Designing a minibinder against L-fucose mutarotase

A loop tryptophan, near a helix that displays both aromatic and charged side chains, is the most distinctive residue of this site on L-fucose mutarotase from Protostomia.

Target sequence: MGRLKGIPDALSPDILHLLAVTGHGDQIVLADMNFPTHSLCMGEGRPKEYRADGVSISTLLPAILQLMPLDWYHKWQMAVMEMTPEDQKKSGSNLAPVVEIYRDVANKCEGVTDKSVIIQPIERFAFYEYCKSTFAIIQTGDTTPYANVILTRGVC

Starting binder, 65 residues: SERLRELLKEVFDLMEETFPGDPEKEKENRKEFWDDYFEAESEEDLEKILLRYRERYKKELEKLQ

In silico complex, binder last:
């Protein structure tokens, strides 16, 4: 695809099309390299499978949120996978450090200063089950542990 | 907790058995479940929700037999 003014280079034609066809309340998952994207997308009523090979979530997320609004009518704007109890003990938190990067990016892209996006932690097994109900899963090349994030598409 | 995780797995196993081959009903039912799931304000609330759905799906499966 040729370069476009105002469109981040990280957004492939397929991802641009995905963003254009989603509507209010649709959810998109950005999945790290260990996520079982294909298995969760197999079958009727399952999410559409997209790929962003060689792209990190830290690169893709701000690119998506430059174009796609988050849903402030939903109970949460983003959801992330909780760390396992073992990893929580090691870190002293139930959430991976990368989640604060997501919060900062999302708040900046939404242009908010008097409120913050709500990032919902979801237990690992429940996270996999929830993703079966989303609109699409984008498999990325991100190797960061616990980097998976669900975005709820809002309105402009 | 381990109890909530086991209960959640049981609920989803039952849900899959309750709506086999009907993706639209499965989709509607999953949305209803998750709407309630995220309204829970404590582990106690969540346990009550999971027990309610488990009983509901067990009753639905009995009708299929």
């Amino acid at each position: 695809m040729g370069r476009l003014k105002g469109i981040p280079d990280a957004l492939s034609p397929d991802i641009l099309h995905l963003l254009a066809v989603t509507g209010h309340g649709d959810q998109i998952v950005l999945a790290d390299m260990n996520f079982p994207t294909h298995s969760l997308c197999m079958g009727e009523g399952r999410p559409k499978e997209y790929r962003a090979d060689g792209v990190s979530i830290s690169t893709l997320l701000p690119a998506i949120l430059q174009l796609m609004p988050l849903d402030w009518y939903h109970k949460w704007q983003m959801a992330v996978m909780e760390m396992t109890p073992e990893d929580q003990k090691k870190s002293g938190s139930n959430l991976a450090p990368v989640v604060e990067i997501y919060r900062d990016v999302a708040n900046k892209c939404e242009g908010v200063t008097d409120k913050s996006v709500i990032i919902q932690p979801i237990e690992r097994f429940a996270f996999y089950e929830y993703c079966k109900s989303t609109f699409a899963i984008i498999q990325t090349g991100d190797t960061t542990p616990y980097a998976n994030v669900i975005l709820t598409r809002g309105v402009c | 907790s381990e109890r909530l995780r086991e209960l959640l797995k049981e609920v989803f196993d039952l849900m899959e058995e309750t709506f086999p081959g009907d993706p639209e009903k499965e989709k509607e039912n999953r949305k209803e479940f998750w709407d309630d799931y995220f309204e829970a304000e404590s582990e106690e609330d969540l346990e009550k929700i999971l027990l309610r759905y488990r009983e509901r799906y067990k009753k639905e499966l009995e009708k299929l037999q």

Every statement about binding here rests on a prediction, and the structures too are computed rather than measured.

That tryptophan is the target's Trp76. At the start, binder helix 2 sets Phe38 against it and Trp34 against the target's Ala126, Glu129 and Tyr130, while binder helix 1 lies along target Phe125. Each mutant is made from the current lead, the best binder so far, and compared with it. Its substitutions are carried forward only if it ranks higher.

Q: What do p.Lys31Leu and p.Trp34Phe, both in helix 2, do to the starting binder?

A: They are predicted to improve binding, and this mutant becomes the current lead. Lys31 has no stable partner, whereas Leu31 rests against target Ser133. Phe34 keeps tryptophan's contacts with target Ala126, Endpoints aside, Glu129 and Tyr130. Added nonpolar contact or a better-fitting ring could be responsible.

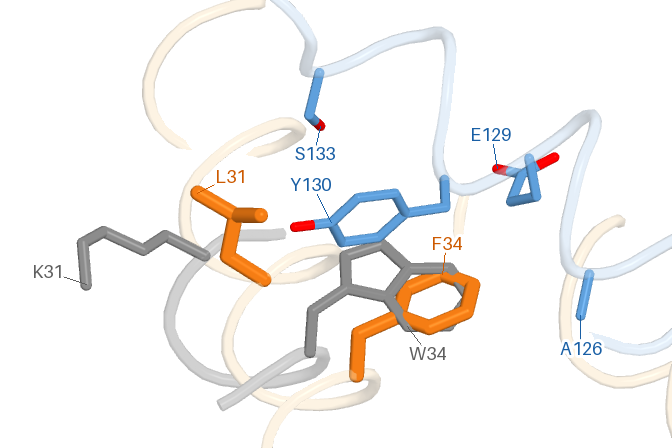
Substitutions p.Trp34Phe and p.Lys31Leu, with old side chains gray, new ones orange, and target Ala126, Glu129, Tyr130 and Ser133 blue. Throughout, dashed lines are the polar contacts of just the one model drawn; the discussion ignores those that don't recur across predictions.

Q: How does p.Arg5Tyr in helix 1 fare with p.Glu39Leu in helix 2?

A: Computed binding is about unchanged. Tyrosine meets target Phe125 as arginine does. Leu39 gives up a salt bridge and only grazes target Lys75, suggesting that this charge pair is dispensable.

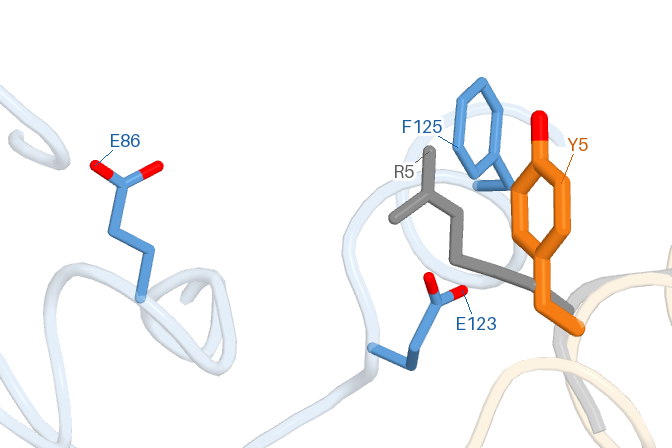
Substitution p.Arg5Tyr beside target Glu86, Glu123 and Phe125.

Q: What follows from p.Phe12Met in helix 1 and p.Glu24Arg in helix 2?

A: The mutant ranks about level with the current lead. Flexible Met12 keeps the ring's contacts with target Ala126 and Glu129 and adds Phe125, without evident benefit. Neither residue at position 24 engages the target steadily.

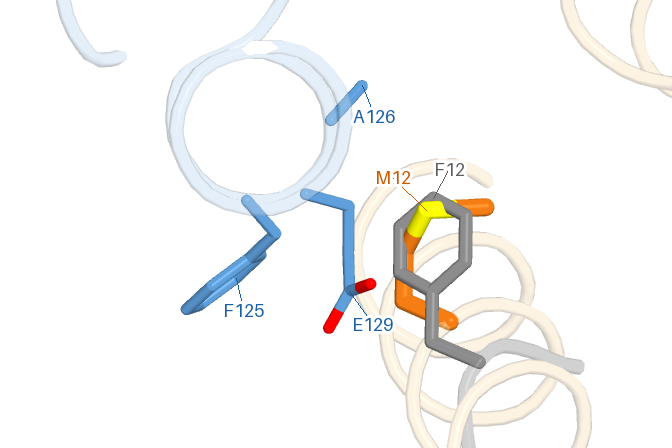
Substitution p.Phe12Met with target Phe125, Ala126 and Glu129.

Q: What if p.Arg5Tyr is paired with p.Phe38Ser?

A: Computed binding goes down sharply. Phe38 nestles among target Trp76, Gln120, Ile122 and Tyr130, while little serine offers only a hydrogen bond to Lys75. Tyr5 still meets target Phe125 and is tolerated in the earlier pairing, so the missing ring is the likely cause.

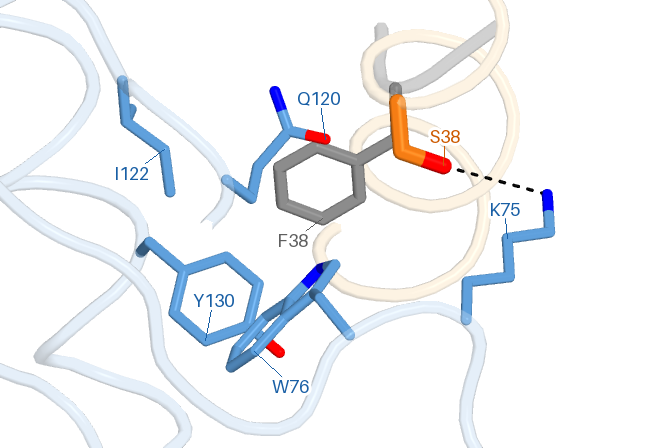
Substitution p.Phe38Ser among target Lys75, Trp76, Gln120, Ile122 and Tyr130.

Q: How do p.Phe12Leu and, in helix 3, p.Glu62Ala fare?

A: This mutant ranks higher and becomes the current lead. Leu12 adds target Phe125 to the Ala126 and Glu129 contacts, and binder Arg5 and Glu16 settle against target Pro85 and Glu129, respectively. Methionine also reaches Phe125, so leucine's branched shape may be what matters. Position 62 has no lasting target contact, though helix-favoring alanine could contribute indirectly.

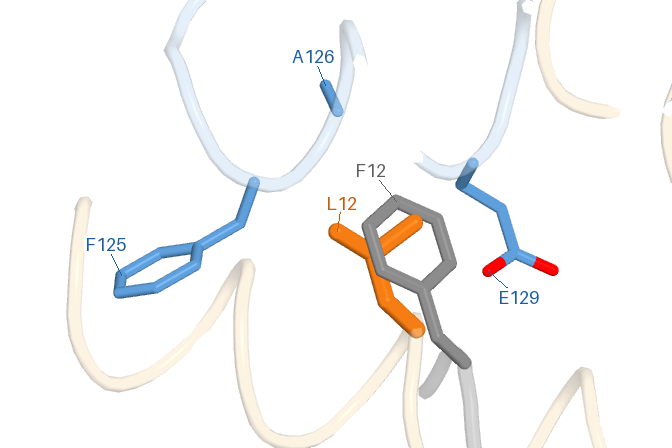
Substitution p.Phe12Leu with target Phe125, Ala126 and Glu129.

Q: What is the effect of p.Arg30Glu with p.Phe34Lys, both in helix 2?

A: They are predicted to impair binding severely, and the binder cannot be placed reliably. In the current lead, Arg30 forms a salt bridge with target Glu129 and a hydrogen bond with Ser133. Glutamate would plausibly repel Glu129, while Lys34 would bring a charge where a ring covers target Ala126 and Tyr130.

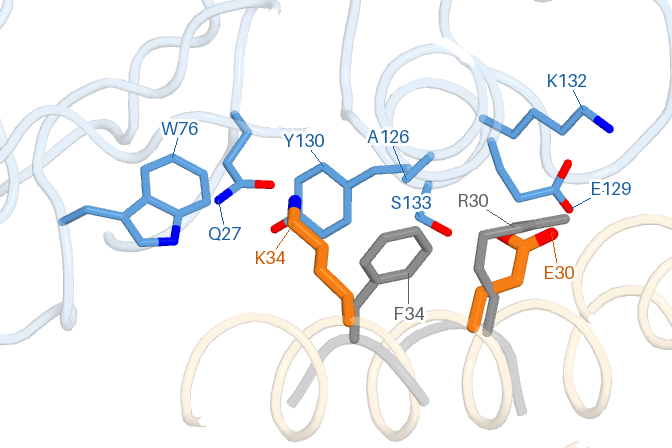
Substitutions p.Phe34Lys and p.Arg30Glu, laid onto the earlier design's pose, near target Ala126, Glu129, Tyr130, Lys132 and Ser133.

Q: Where does a mutant with p.Met15Arg in helix 1 and p.Tyr37Gln in helix 2 rank?

A: It ranks far lower. Arg15 turns methionine's contact with target Glu129 into a salt bridge, but Gln37 loses tyrosine's hydrogen bond to the backbone of target Glu123. Glutamine may lack the reach, although neither substitution is tested alone.

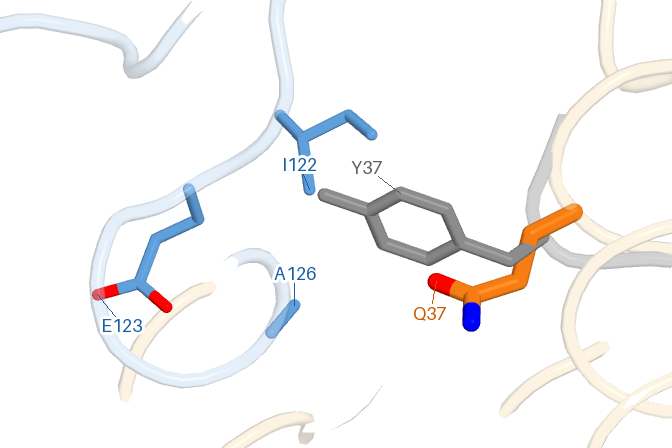
Substitution p.Tyr37Gln near target Ile122, Glu123 and Ala126.

Q: What happens with p.Leu8Lys and p.Lys9Val in helix 1?

A: The pair is expected to hurt binding greatly. Val9 preserves the contact with target Phe125, but Lys8 only brushes target Glu123, where leucine sits snugly. Binder Tyr37 also loses its hydrogen bond. Close fit beside Glu123 may count for more than an opposite charge.

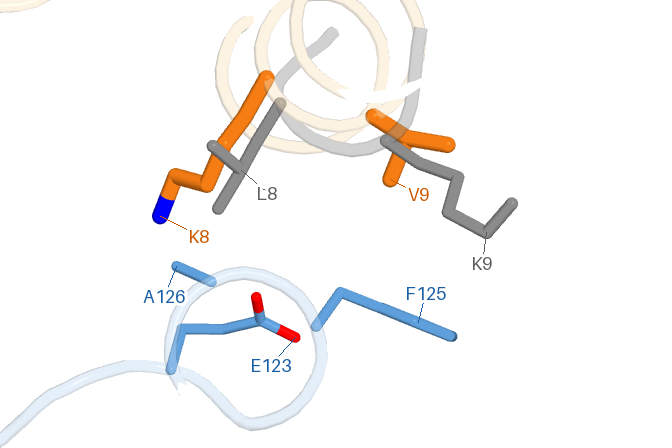
Substitutions p.Leu8Lys and p.Lys9Val beside target Glu123, Phe125 and Ala126.

Q: What comes of p.Arg5Asp with p.Phe34Val?

A: Computed binding goes down steeply, leaving no trustworthy model of the complex. Arg5 in the current lead touches target Pro85 and forms a salt bridge with Glu123, which aspartate would probably repel. Valine is likely too short to replace the ring against target Ala126, Glu129 and Tyr130. Either change could suffice.

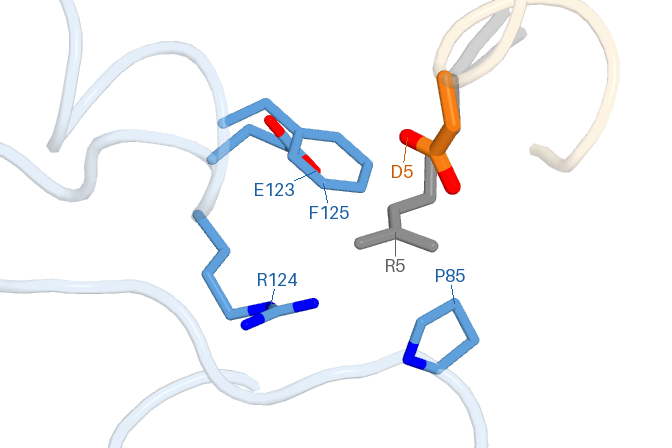
Substitution p.Arg5Asp, laid onto the earlier design's pose, with target Pro85, Glu123, Arg124 and Phe125.

Q: How does the binder respond to p.Leu8His and p.Glu39Asn?

A: It ranks lower. His8 still lies against target Glu123, but binder Arg5 loses its salt bridge there. Asn39 trades the salt bridge to target Lys75 for a hydrogen bond. Since leucine is tolerated at 39, the more polar residue at 8 is the likelier cause.

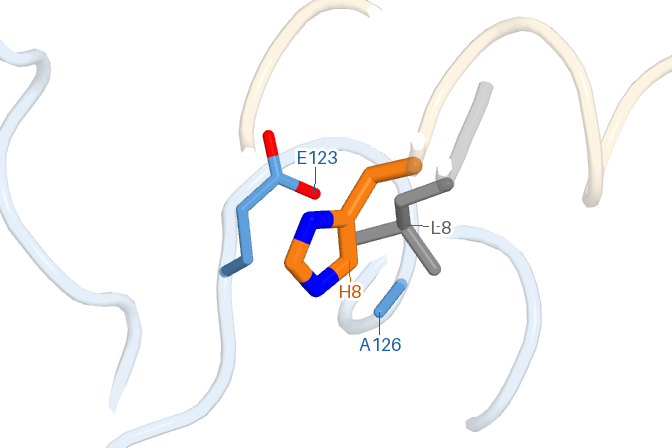
Substitution p.Leu8His beside target Glu123 and Ala126.

Q: What do p.Arg30Tyr and p.Phe38Trp do together?

A: They are expected to hurt binding badly, and the binder's placement becomes uncertain. Tyrosine cannot reproduce arginine's salt bridge to target Glu129, and tryptophan may be too bulky for the space by target Trp76 and Ile122. Both explanations are inferences from the current lead's structure.

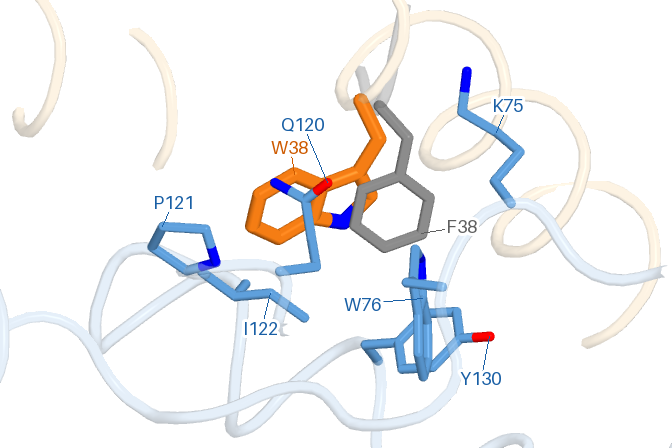
Substitution p.Phe38Trp, laid onto the earlier design's pose, among target Lys75, Trp76, Gln120, Ile122 and Tyr130.

Q: What about p.Leu12Phe with p.Tyr37Ile?

A: This mutant ranks much lower. Phe12 keeps target Ala126 and Glu129 but loses Phe125, and Ile37 has no hydroxyl to offer the backbone of target Glu123. Binder Leu8, Met15 and Glu16 also lose contacts, suggesting that helix 1 sits less well.

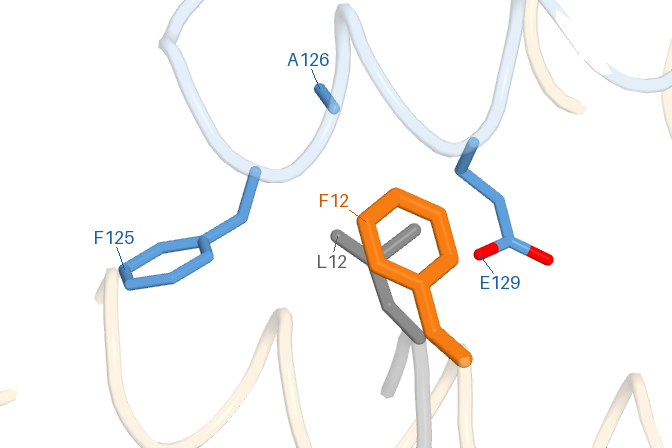
Substitution p.Leu12Phe with target Phe125, Ala126 and Glu129.

Q: What results from p.Glu16Lys in helix 1 and p.Pro23Ser in helix 2?

A: Predicted binding holds roughly steady. Glu16 sits near the like charge of target Glu129 and pairs with target Lys132. Lys16 pairs with Glu129 instead, but binder Arg30 loses its own bridge there, so the changes may cancel. Serine retains proline's contact with target Glu44.

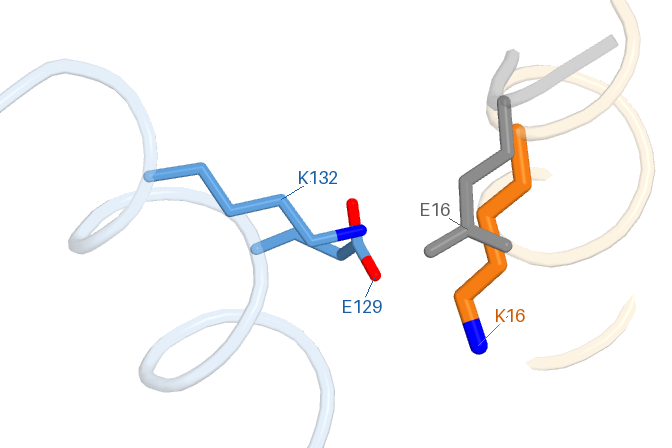
Substitution p.Glu16Lys near target Glu129 and Lys132.

Q: How do p.Glu26Ser and p.Phe38Ile, both in helix 2, perform?

A: They are predicted to impair binding greatly. Ser26 loses only a glancing contact with target Arg46. Ile38 keeps target Gln120 but lets go of Lys75, Trp76, Ile122 and Tyr130. Hydrophobicity alone seems insufficient without the reach of a flat ring.

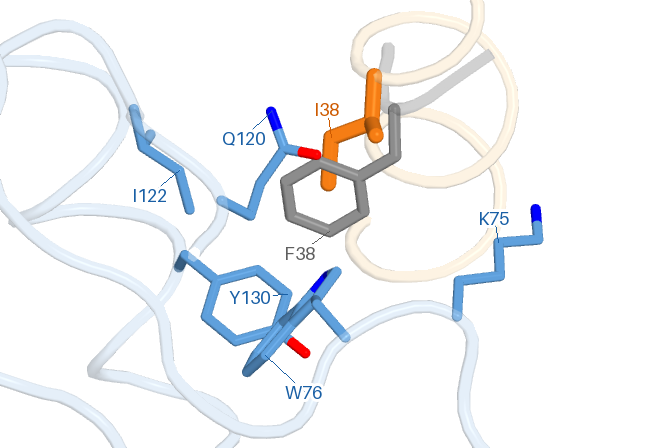
Substitution p.Phe38Ile among target Lys75, Trp76, Gln120, Ile122 and Tyr130.

Q: What happens with p.Asn29His and p.Glu39Asp in helix 2?

A: The ranking stays about the same. Position 29 makes no persistent target contact either way, and the shorter Asp39 preserves the salt bridge to target Lys75. Binder Asp35 also engages that lysine, with no apparent gain.

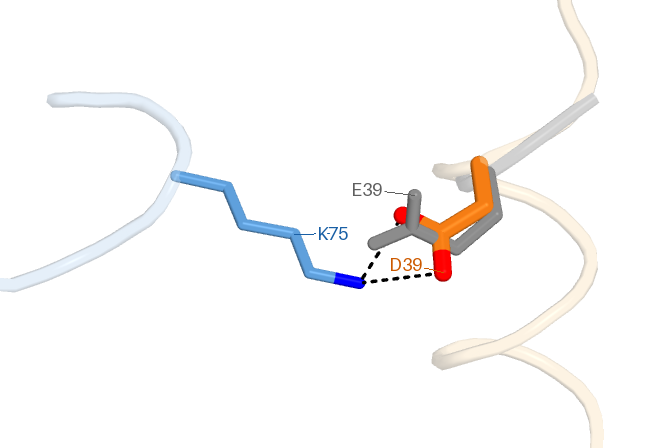
Substitution p.Glu39Asp beside target Lys75.

Q: What follows from p.Glu26Asp and p.Lys27Arg in helix 2?

A: They are expected to make little difference to binding. Both conserve charge. Asp26 drops the faint contact with target Arg46, while Arg27 stays against target Ser133 and adds a hydrogen bond to its backbone, perhaps merely replacing one to water.

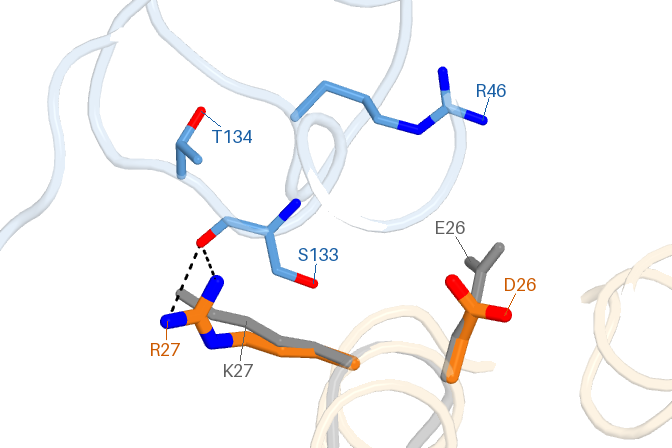
Substitutions p.Lys27Arg and p.Glu26Asp near target Arg46, Ser133 and Thr134.

Q: What if p.Leu8Lys is combined with p.Leu31Phe?

A: Computed binding goes down a long way. Phe31 keeps target Ser133 and adds Tyr130, but Lys8 again scarcely reaches target Glu123, and binder Arg5 loses its salt bridge there. Lysine at 8 is common to this large drop and an earlier one, which casts suspicion on it without clearing Phe31.

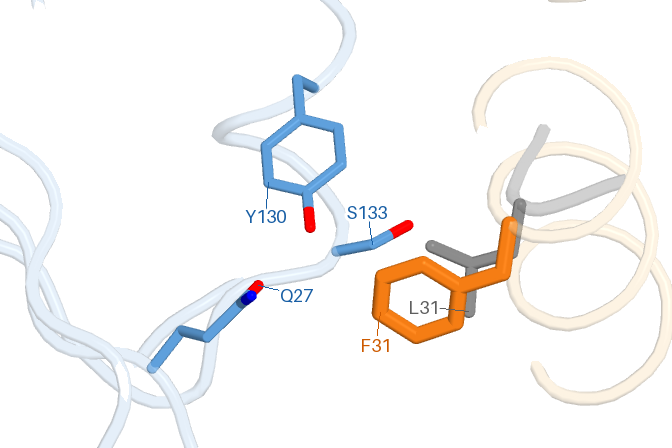
Substitution p.Leu31Phe with target Gln27, Tyr130 and Ser133.

Q: Where do p.Lys27Gly and p.Phe38Ile leave the binder?

A: It ranks far lower. Gly27 retains little of lysine's contact with target Ser133 and may loosen the helix. Ile38 again holds only target Gln120, strengthening the inference that this position needs phenylalanine's shape.

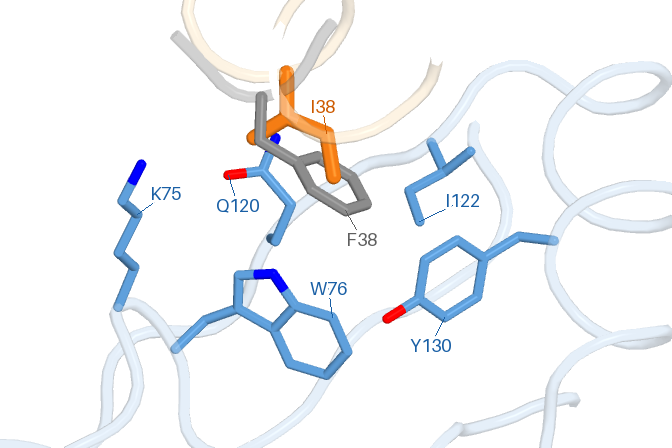
Substitution p.Phe38Ile with target Lys75, Trp76, Gln120, Ile122 and Tyr130.

Q: What is the effect of p.Phe33Tyr in helix 2 and p.Tyr53His in helix 3?

A: They are predicted to impair binding strongly. Neither position has a stable target partner before or after, so direct contacts do not explain this. Binder Leu31 loses target Ser133, which might reflect altered packing within the binder.

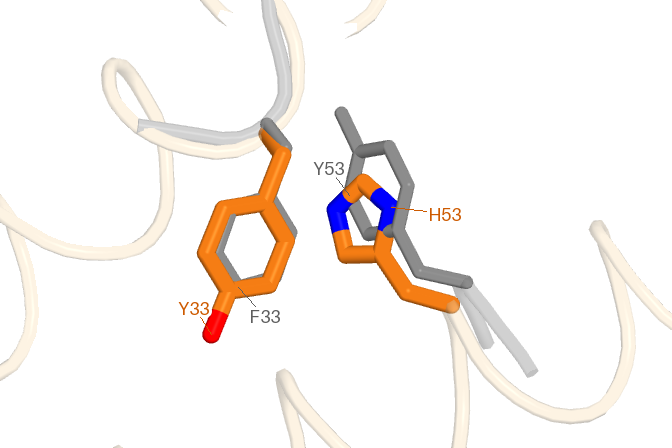
Substitutions p.Phe33Tyr and p.Tyr53His, with no target residue close enough to draw.

The best design overall carries p.Phe12Leu, p.Lys31Leu, p.Trp34Phe and p.Glu62Ala. It ranks far higher than the start, and its interface is predicted with confidence.

Final binder: SERLRELLKEVLDLMEETFPGDPEKEKENRLEFFDDYFEAESEEDLEKILLRYRERYKKELAKLQ

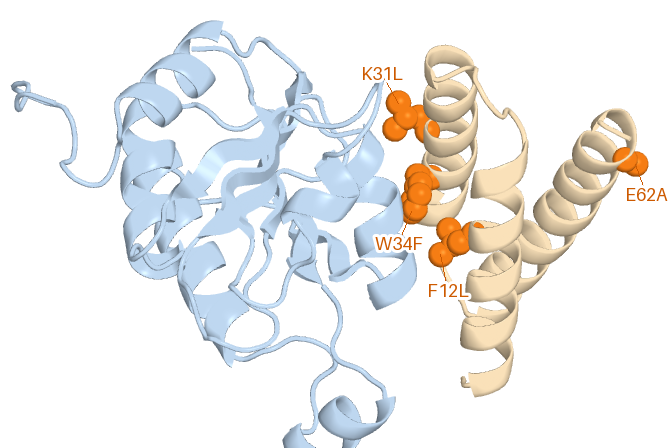
The whole final complex, with the target pale blue, the binder pale orange, and side chains that differ from the start as orange spheres.

Because substitutions come in pairs, the preferences of single positions are inferred. On binder helix 2, the predictions favor phenylalanine at 38 against target Trp76, Ile122 and Tyr130, and an aromatic ring at 34 over target Ala126 and Tyr130, preferably phenylalanine accompanied by Leu31. They also favor keeping Arg30 opposite target Glu129 and Tyr37 within hydrogen-bonding reach of the target's Glu123 backbone. On binder helix 1, they favor leucine at 8 beside target Glu123 and leucine at 12 across target Phe125, Ala126 and Glu129.

Binder positions 16, 23, 24, 29 and 39 accept some variation, as do 26 and 27 when charge is conserved, but extra polar contacts there bring no clear computed gain. The predictions disfavor smaller or bulkier residues at 38, lysine or histidine at 8, and mutants that give up Arg30, Tyr37 or the ring at 34. They also favor leaving the binder's Phe33 and Tyr53 pair intact, although neither steadily touches the target.